Scientist: The target is a cupin domain-containing protein from Myxococcia, with this sequence: MADGGSDKPGESRGALGPIATKVLYEDERVRIWDQLIEPGETTGPHHHALPYALVTVEGAPLDVIPVEGFPMMHGSETLSVDLPDRTASVLEAGSYEDARNTGDRPYRAILVEFKQAAQADA

The starting nanobody, numbered sequentially along its chain, is: QVQLVETGGGLVQAGGSLRLSCATSGFILSNDIPGWYRQAPGKERELVASIIDDHIIMYADSVKGRFTISRDNAKNTISLEMNSLKPDDTAVYYCNIKGYDRGGENNWGQGTQVTVSS

In silico complex, binder last:
């Protein structure tokens, strides 16, 4: 398992972490995550480098917080979002964000990152 | 090539209310991401509110609890109800639709001015 040289600790780079809590499954097509955010806790700053499906198992209100020093997706304000139980969406890559559970119960989701778009095999 | 037309802007005193409406030229698909953005003079365009896949609603913190976004698929409209308006809400408001099935292009209206006097 290669650990690329771009993984050198830049002191500024140490601000970004994983997009979710734990990898459940990974192959060349997908990476599937469990995500748990307890009340008052955050994911930590992270970057969605791949398009992904977000499957909310147990929803909560979240704040989506811009990451200082990285490109803003939707301006400079924290966004408030209510995520219902048992819903799914497909979201684009590109966001730099943090997320805080502002509710009083745990937030749990499954994230499925898509490593390859369906390639034109023709 | 969805055409979007915003209406409902105007001048209002602080504490007042306005309702913005956005008429679209075609159906709003279930996986579209309709939204309202605003741009104050000298600032970048910022998200105010959006609806993702009909069930995820996002608001800028500065408007949460005061603004309500909604969509009416039968009328092909997207609305923004704005209550408890503040002078800091003064901006041009833009309707936007983005969606996977639209080739990834943003579709913007021409905007409607909202001015909140103190």
């Amino acid at each position: 398992m290669a650990d690329g040289g771009s993984d050198k600790p830049g002191e500024s780079r140490g601000a970004l972490g994983p997009i979710a809590t734990k990898v459940l499954y990974e192959d060349e097509r997908v990476r599937i995550w469990d995500q748990l955010i307890e009340p008052g806790e955050t994911t930590g700053p992270h970057h969605h480098a791949l398009p992904y499906a977000l499957v909310t198992v147990e929803g909560a209100p979240l704040d989506v917080i811009p990451v200082e020093g990285f490109p803003m997706m939707h301006g400079s304000e924290t966004l408030s979002v209510d995520l219902p139980d048992r819903t799914a969406s497909v979201l684009e890559a590109g966001s730099y964000e943090d997320a805080r559970n502002t509710g009083d119960r745990p937030y749990r989701a499954i994230l499925v990152e898509f490593k390859q778009a369906a390639q034109a095999d023709a | 090539q969805v055409q979007l037309v915003e209406t409902g802007g105007g001048l209002v005193q602080a504490g007042g209310s306005l309702r913005l409406s956005c008429a679209t030229s075609g159906f709003i698909l279930s996986n579209d991401i309709p939204g309202w953005y605003r741009q104050a003079p000298g600032k970048e365009r910022e998200l105010v509110a959006s609806i993702i896949d009909d069930h995820i609603i996002m608001y800028a913190d500065s408007v949460k609890g005061r603004f309500t976004i909604s969509r009416d698929n039968a009328k092909n409209t997207i609305s923004l109800e704005m209550n408890s308006l503040k002078p800091d809400d003064t901006a041009v408001y833009y309707c936007n639709i983005k969606g996977y099935d639209r080739g990834g292009e943003n579709n913007w209206g021409q905007g409607t001015q909202v001015t909140v006097s103190s």

Colleague: All structures and binding outcomes here are computed, not measured.

Scientist: What does I57H do? The nanobody's I57, in CDR2, only grazes target S80, V81 and D82.

Colleague: The mutant is predicted to bind much more weakly, with no reliable pose. Such light contacts don't explain that, though isoleucine may help shape the local strand.

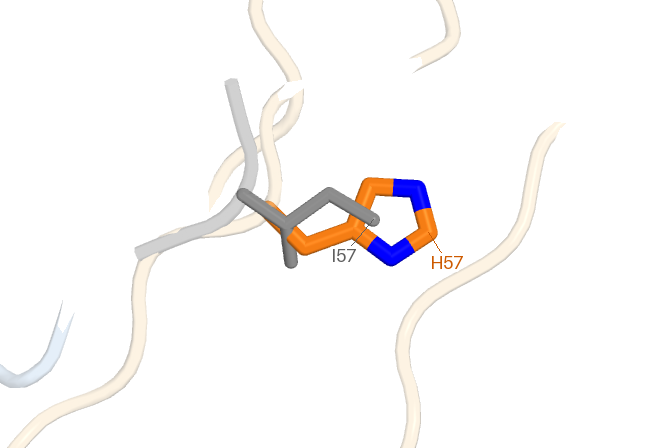
I57H on the earlier pose, with no target residue near enough to draw; close-ups show old side chains gray, new ones orange and target residues blue. These views use one predicted model apiece and draw its polar contacts as dashes; the text counts only contacts that most of the models share.

Scientist: And Y59F? This CDR2 tyrosine makes a backbone-to-backbone hydrogen bond with target S80.

Colleague: Removing its hydroxyl is predicted to be very damaging, leaving the binding mode uncertain. Phenylalanine could make the same backbone bond, so the contact offers no explanation.

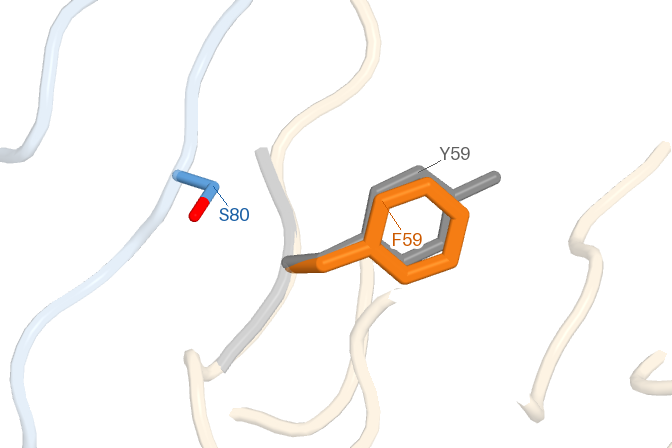
Y59F beside target S80.

Scientist: Between those sits M58, packed against target L79 and V81. What about M58N?

Colleague: It is predicted to destabilize the complex greatly, and no dependable pose emerges. Short, polar asparagine probably covers those hydrophobic strand residues poorly.

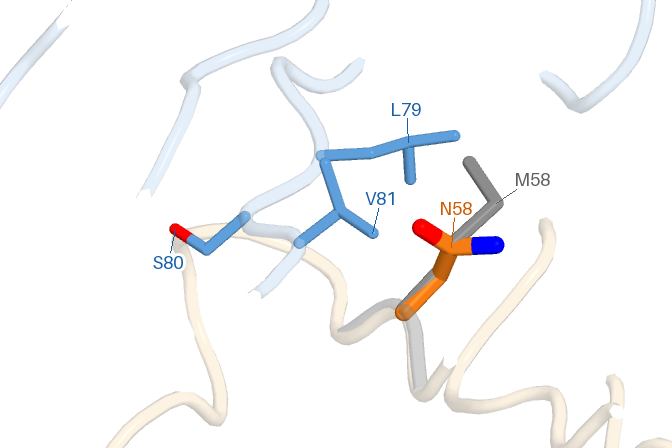
M58N on the earlier pose, with target L79, S80 and V81.

Scientist: In CDR1, I33 has no consistent target contact. How does I33E fare?

Colleague: It is predicted to be advantageous and enters the working design. E33 brushes target H74, and the binder's D53 gains a hydrogen bond to the backbone of target V90. A polar side chain may suit the histidine's surroundings better.

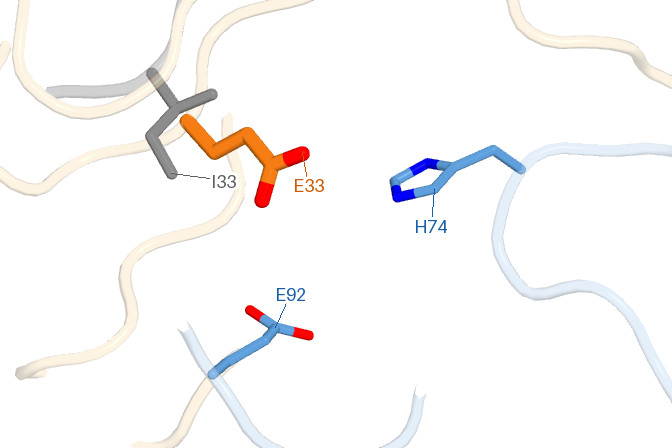
I33E with target H74 and E92.

Scientist: What about Y100H, in CDR3? The tyrosine rests against target E92.

Colleague: This mutant is expected to be a stronger binder, so H100 is carried forward. It has no lasting target contact, and D53 loses its new bond to target V90, so the contacts don't account for the gain.

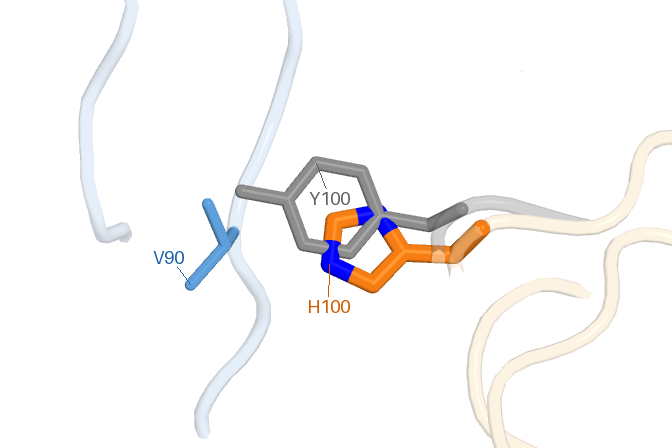
Y100H near target V90, with the old binder overlaid on the new pose.

Scientist: Suppose we add P34L+H100F. Neither P34, in CDR1, nor H100 holds a steady target contact.

Colleague: The pair is predicted to bind far more tightly and joins the working design. L34 makes no steady contact either, but F100 packs against target P51 and E92, and E33 settles against target H74, despite nearing target E92's like charge. The ring may supply useful nonpolar contact and leucine may reshape CDR1, but neither change can be credited alone.

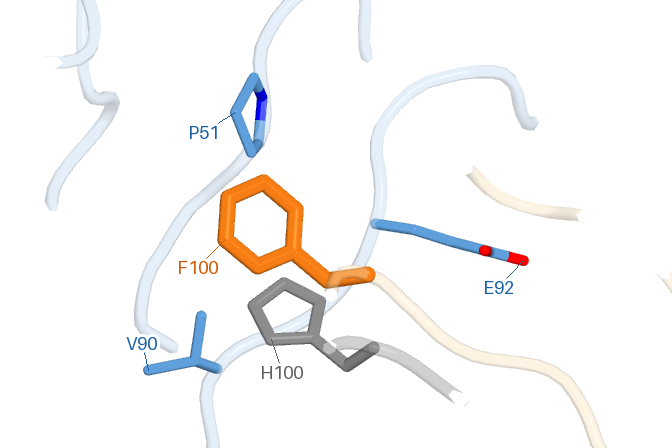
H100F with target P51, V90 and E92, the old binder overlaid on the new pose.

Scientist: In CDR2, I56 lies against target L83 and L91. What happens with I56N?

Colleague: Expect a much weaker binder, with no well-defined pose. An amide is probably a poor partner for two leucines.

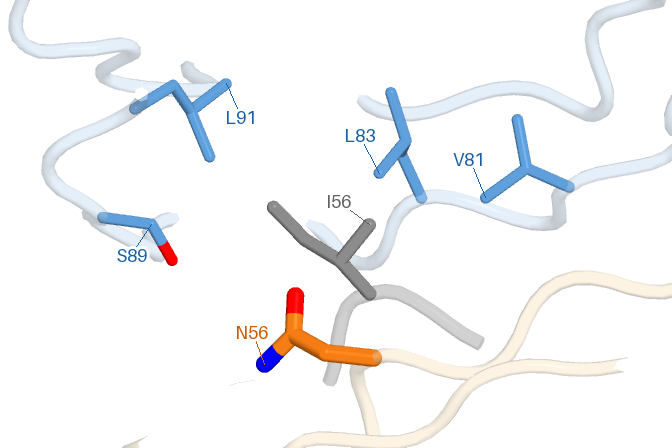
I56N on the earlier pose, with target V81, L83, S89 and L91.

Scientist: E33 now packs against and hydrogen-bonds to target H74, close to target E92. And E33S?

Colleague: It is predicted to be tolerated, with no clear gain, so E33 stays. Serine loses those contacts, while F100 picks up target V90 and L91. The glutamate seems dispensable, perhaps because charge repulsion offsets its hydrogen bond.

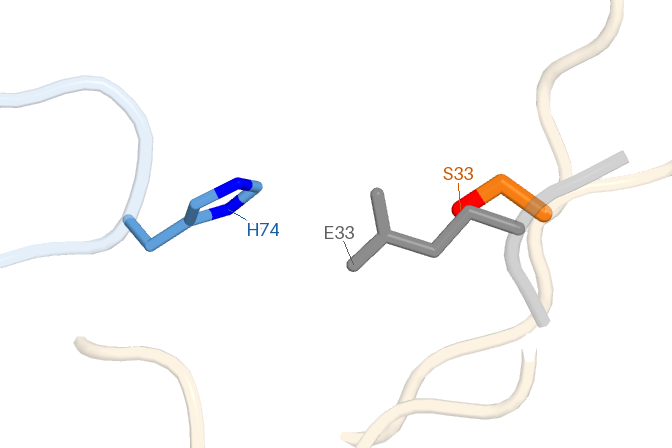
E33S beside target H74.

Scientist: What about H55R? This CDR2 histidine contacts target P84 and T87, and hydrogen-bonds to S89 and the A88 backbone.

Colleague: The change is predicted to be severely damaging. Arginine finds no steady partner, the pose shifts, and the binder's E33 and I52 lose their packing on target H74 and L91, respectively. A long, flexible side chain probably cannot reproduce the compact ring's fit.

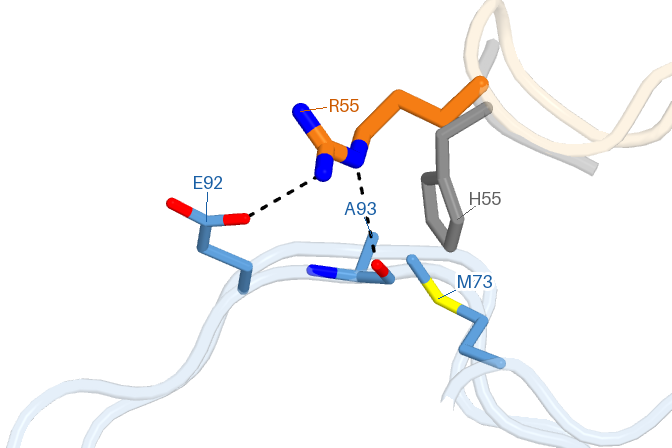
H55R with target M73, E92 and A93, the old binder overlaid on the new pose.

Scientist: How does I56V treat the packing against target L83 and L91?

Colleague: Binding is predicted to be far weaker. Valine keeps L83 but loses L91, and F100 comes away from target E92. Together with the asparagine result, this suggests the position needs both hydrophobicity and reach.

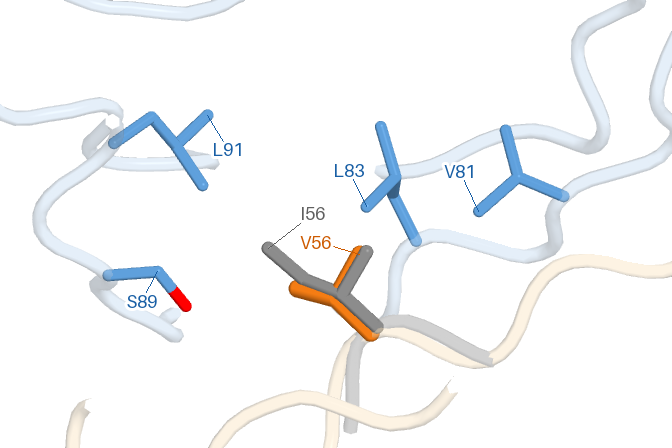
I56V with target V81, L83, S89 and L91.

Scientist: And F100P, replacing the ring that lies on target P51 and E92?

Colleague: Predicted binding is essentially unchanged, and the working design keeps F100. Proline retains only the E92 contact, so an aromatic ring appears optional here.

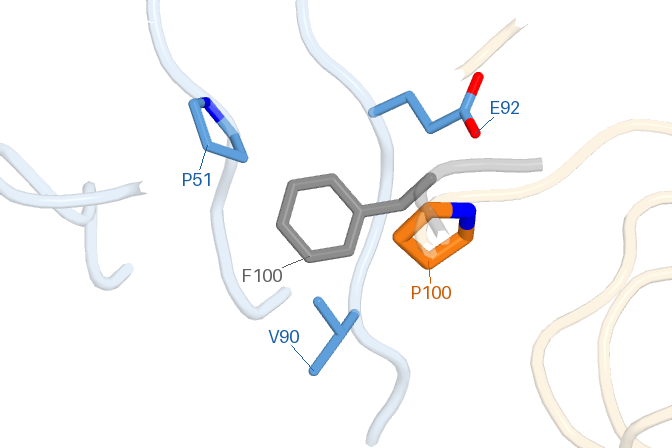
F100P with target P51, V90 and E92.

Scientist: Consider I57V+Y59L. I57 skims target S80, V81 and D82, while Y59 pairs with the S80 backbone.

Colleague: Together they are predicted to destabilize the complex. Both positions keep their contacts, and F100 adds target V90, so the contacts reveal neither the cause nor which change is responsible.

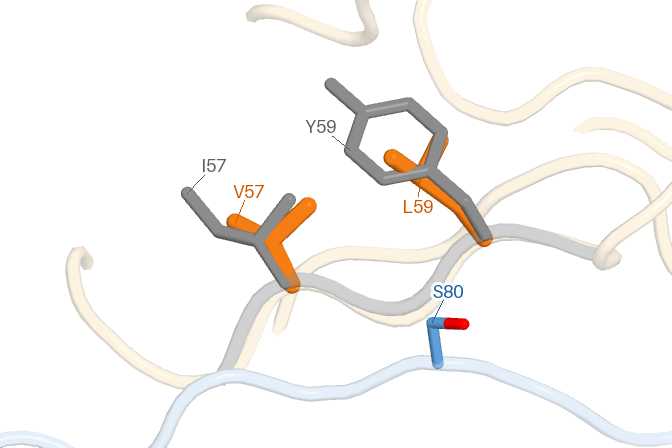
I57V+Y59L beside target S80.

Scientist: What of M58Y+G104S? M58 covers target L79 and V81, and G104, in CDR3, just reaches target E92.

Colleague: That mutant is expected to be a far weaker binder and has no trustworthy pose. Tyrosine may be too bulky and rigid for methionine's place, but the serine could also contribute.

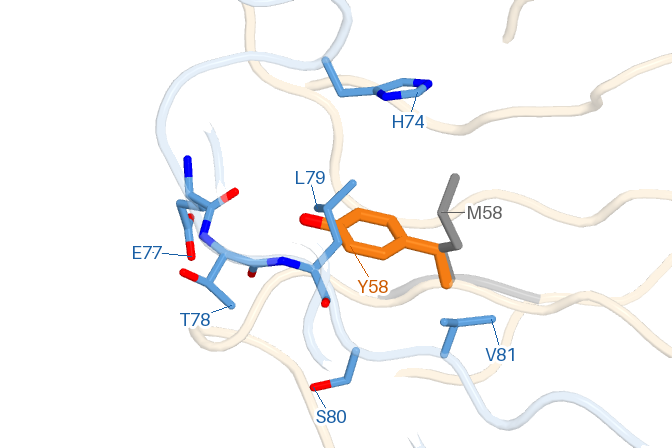
M58Y on the earlier pose, with target H74 and E77 through V81.

Scientist: And D53N+I57T? In CDR2, D53 hydrogen-bonds to target S89, and I57 lightly touches target S80 through D82.

Colleague: The combination is predicted to bind more weakly. N53 bonds to the target's A88 backbone instead, and T57 pairs with its D82 backbone. Meanwhile H55 loses its bond to target A88, and I52 moves from target L91 to S89. The new bonds may not repay that rearrangement, though the two changes can't be separated.

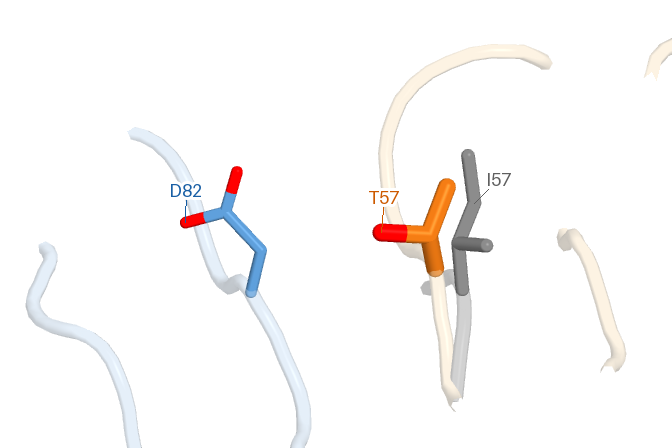
I57T beside target D82.

Scientist: G99, in CDR3, makes only glancing contact with target E92. What does G99D do?

Colleague: It is predicted to be neutral and isn't kept. Aspartate has no steady target contact, which may be why its charge matters little. F100 trades target P51 for V90 and L91.

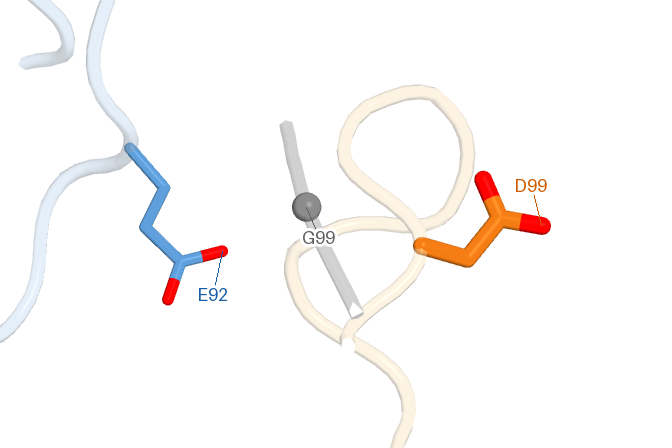
G99D near target E92.

Scientist: How about N31K? This CDR1 asparagine hardly touches target V90.

Colleague: Lysine is predicted to be tolerated without benefit, so N31 remains. K31 engages nothing consistently, and although E33 no longer sits near target E92, the position seems peripheral.

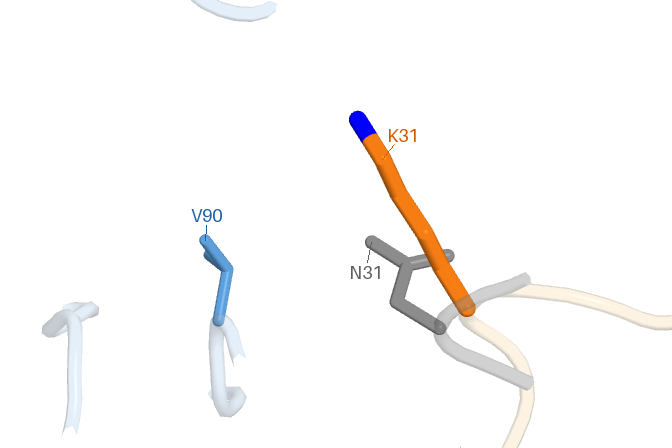
N31K near target V90.

Scientist: What does M58Q do to the contact with target L79 and V81?

Colleague: It is predicted to destabilize the complex severely, leaving no credible pose. Glutamine nearly matches methionine's length, so reach without hydrophobicity seems insufficient.

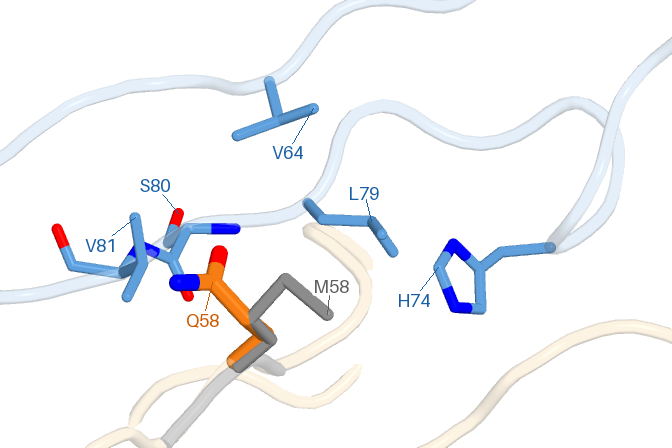
M58Q on the earlier pose, with target V64, H74, L79, S80 and V81.

Scientist: And Y59R, at the tyrosine paired with the backbone of target S80?

Colleague: The change is predicted to be damaging. Arginine keeps the backbone bond and adds a salt bridge to target D82, while F100 swaps its packing on target E92 for a backbone hydrogen bond and touches target V90. Every mutant lacking Y59 falls behind, suggesting a role for tyrosine that its contacts don't show.

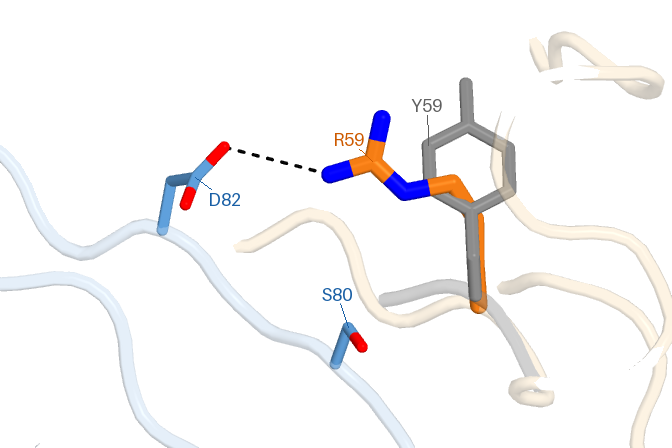
Y59R with target S80 and D82.

Scientist: Which design comes out best overall?

Colleague: The working design, I33E+P34L+Y100F relative to the start, has a confidently modelled interface and is predicted to bind far more tightly than the original: QVQLVETGGGLVQAGGSLRLSCATSGFILSNDELGWYRQAPGKERELVASIIDDHIIMYADSVKGRFTISRDNAKNTISLEMNSLKPDDTAVYYCNIKGFDRGGENNWGQGTQVTVSS

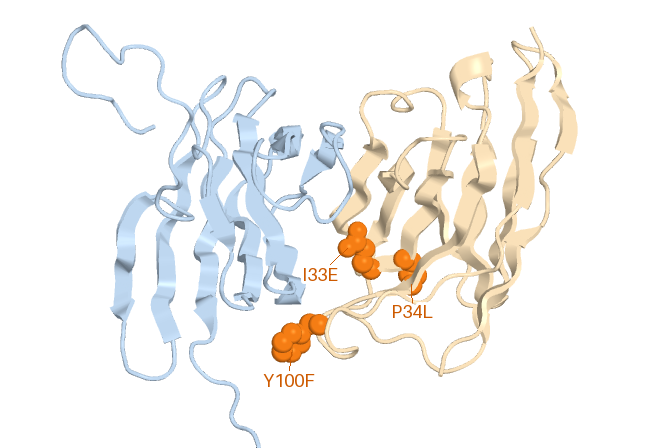
The final complex, with the target pale blue, the binder pale orange and side chains that differ from the start as orange spheres.

Scientist: So what does this target want from a binder?

Colleague: The predictions favor a closely fitted CDR2: flexible, hydrophobic M58 on target L79 and V81, full-length I56 across target L83 and L91, and compact H55 hydrogen-bonding to target A88 and S89. They also favor keeping Y59 and I57, and possibly D53, which changes only as part of a pair.

The framework supplies further modelled contacts, though no mutant probes them. The binder's Y37, E46 and L47 meet target H74 through S76, while its A60, D61, S62 and K64 meet target E77, T78 and S80.

The edges look more forgiving. Alongside L34, glutamate or serine serves at binder position 33, and phenylalanine or proline at 100. The predictions argue against polar residues at 56 or 58, shortening I56, arginine at 55, and giving up Y59 even for a salt bridge.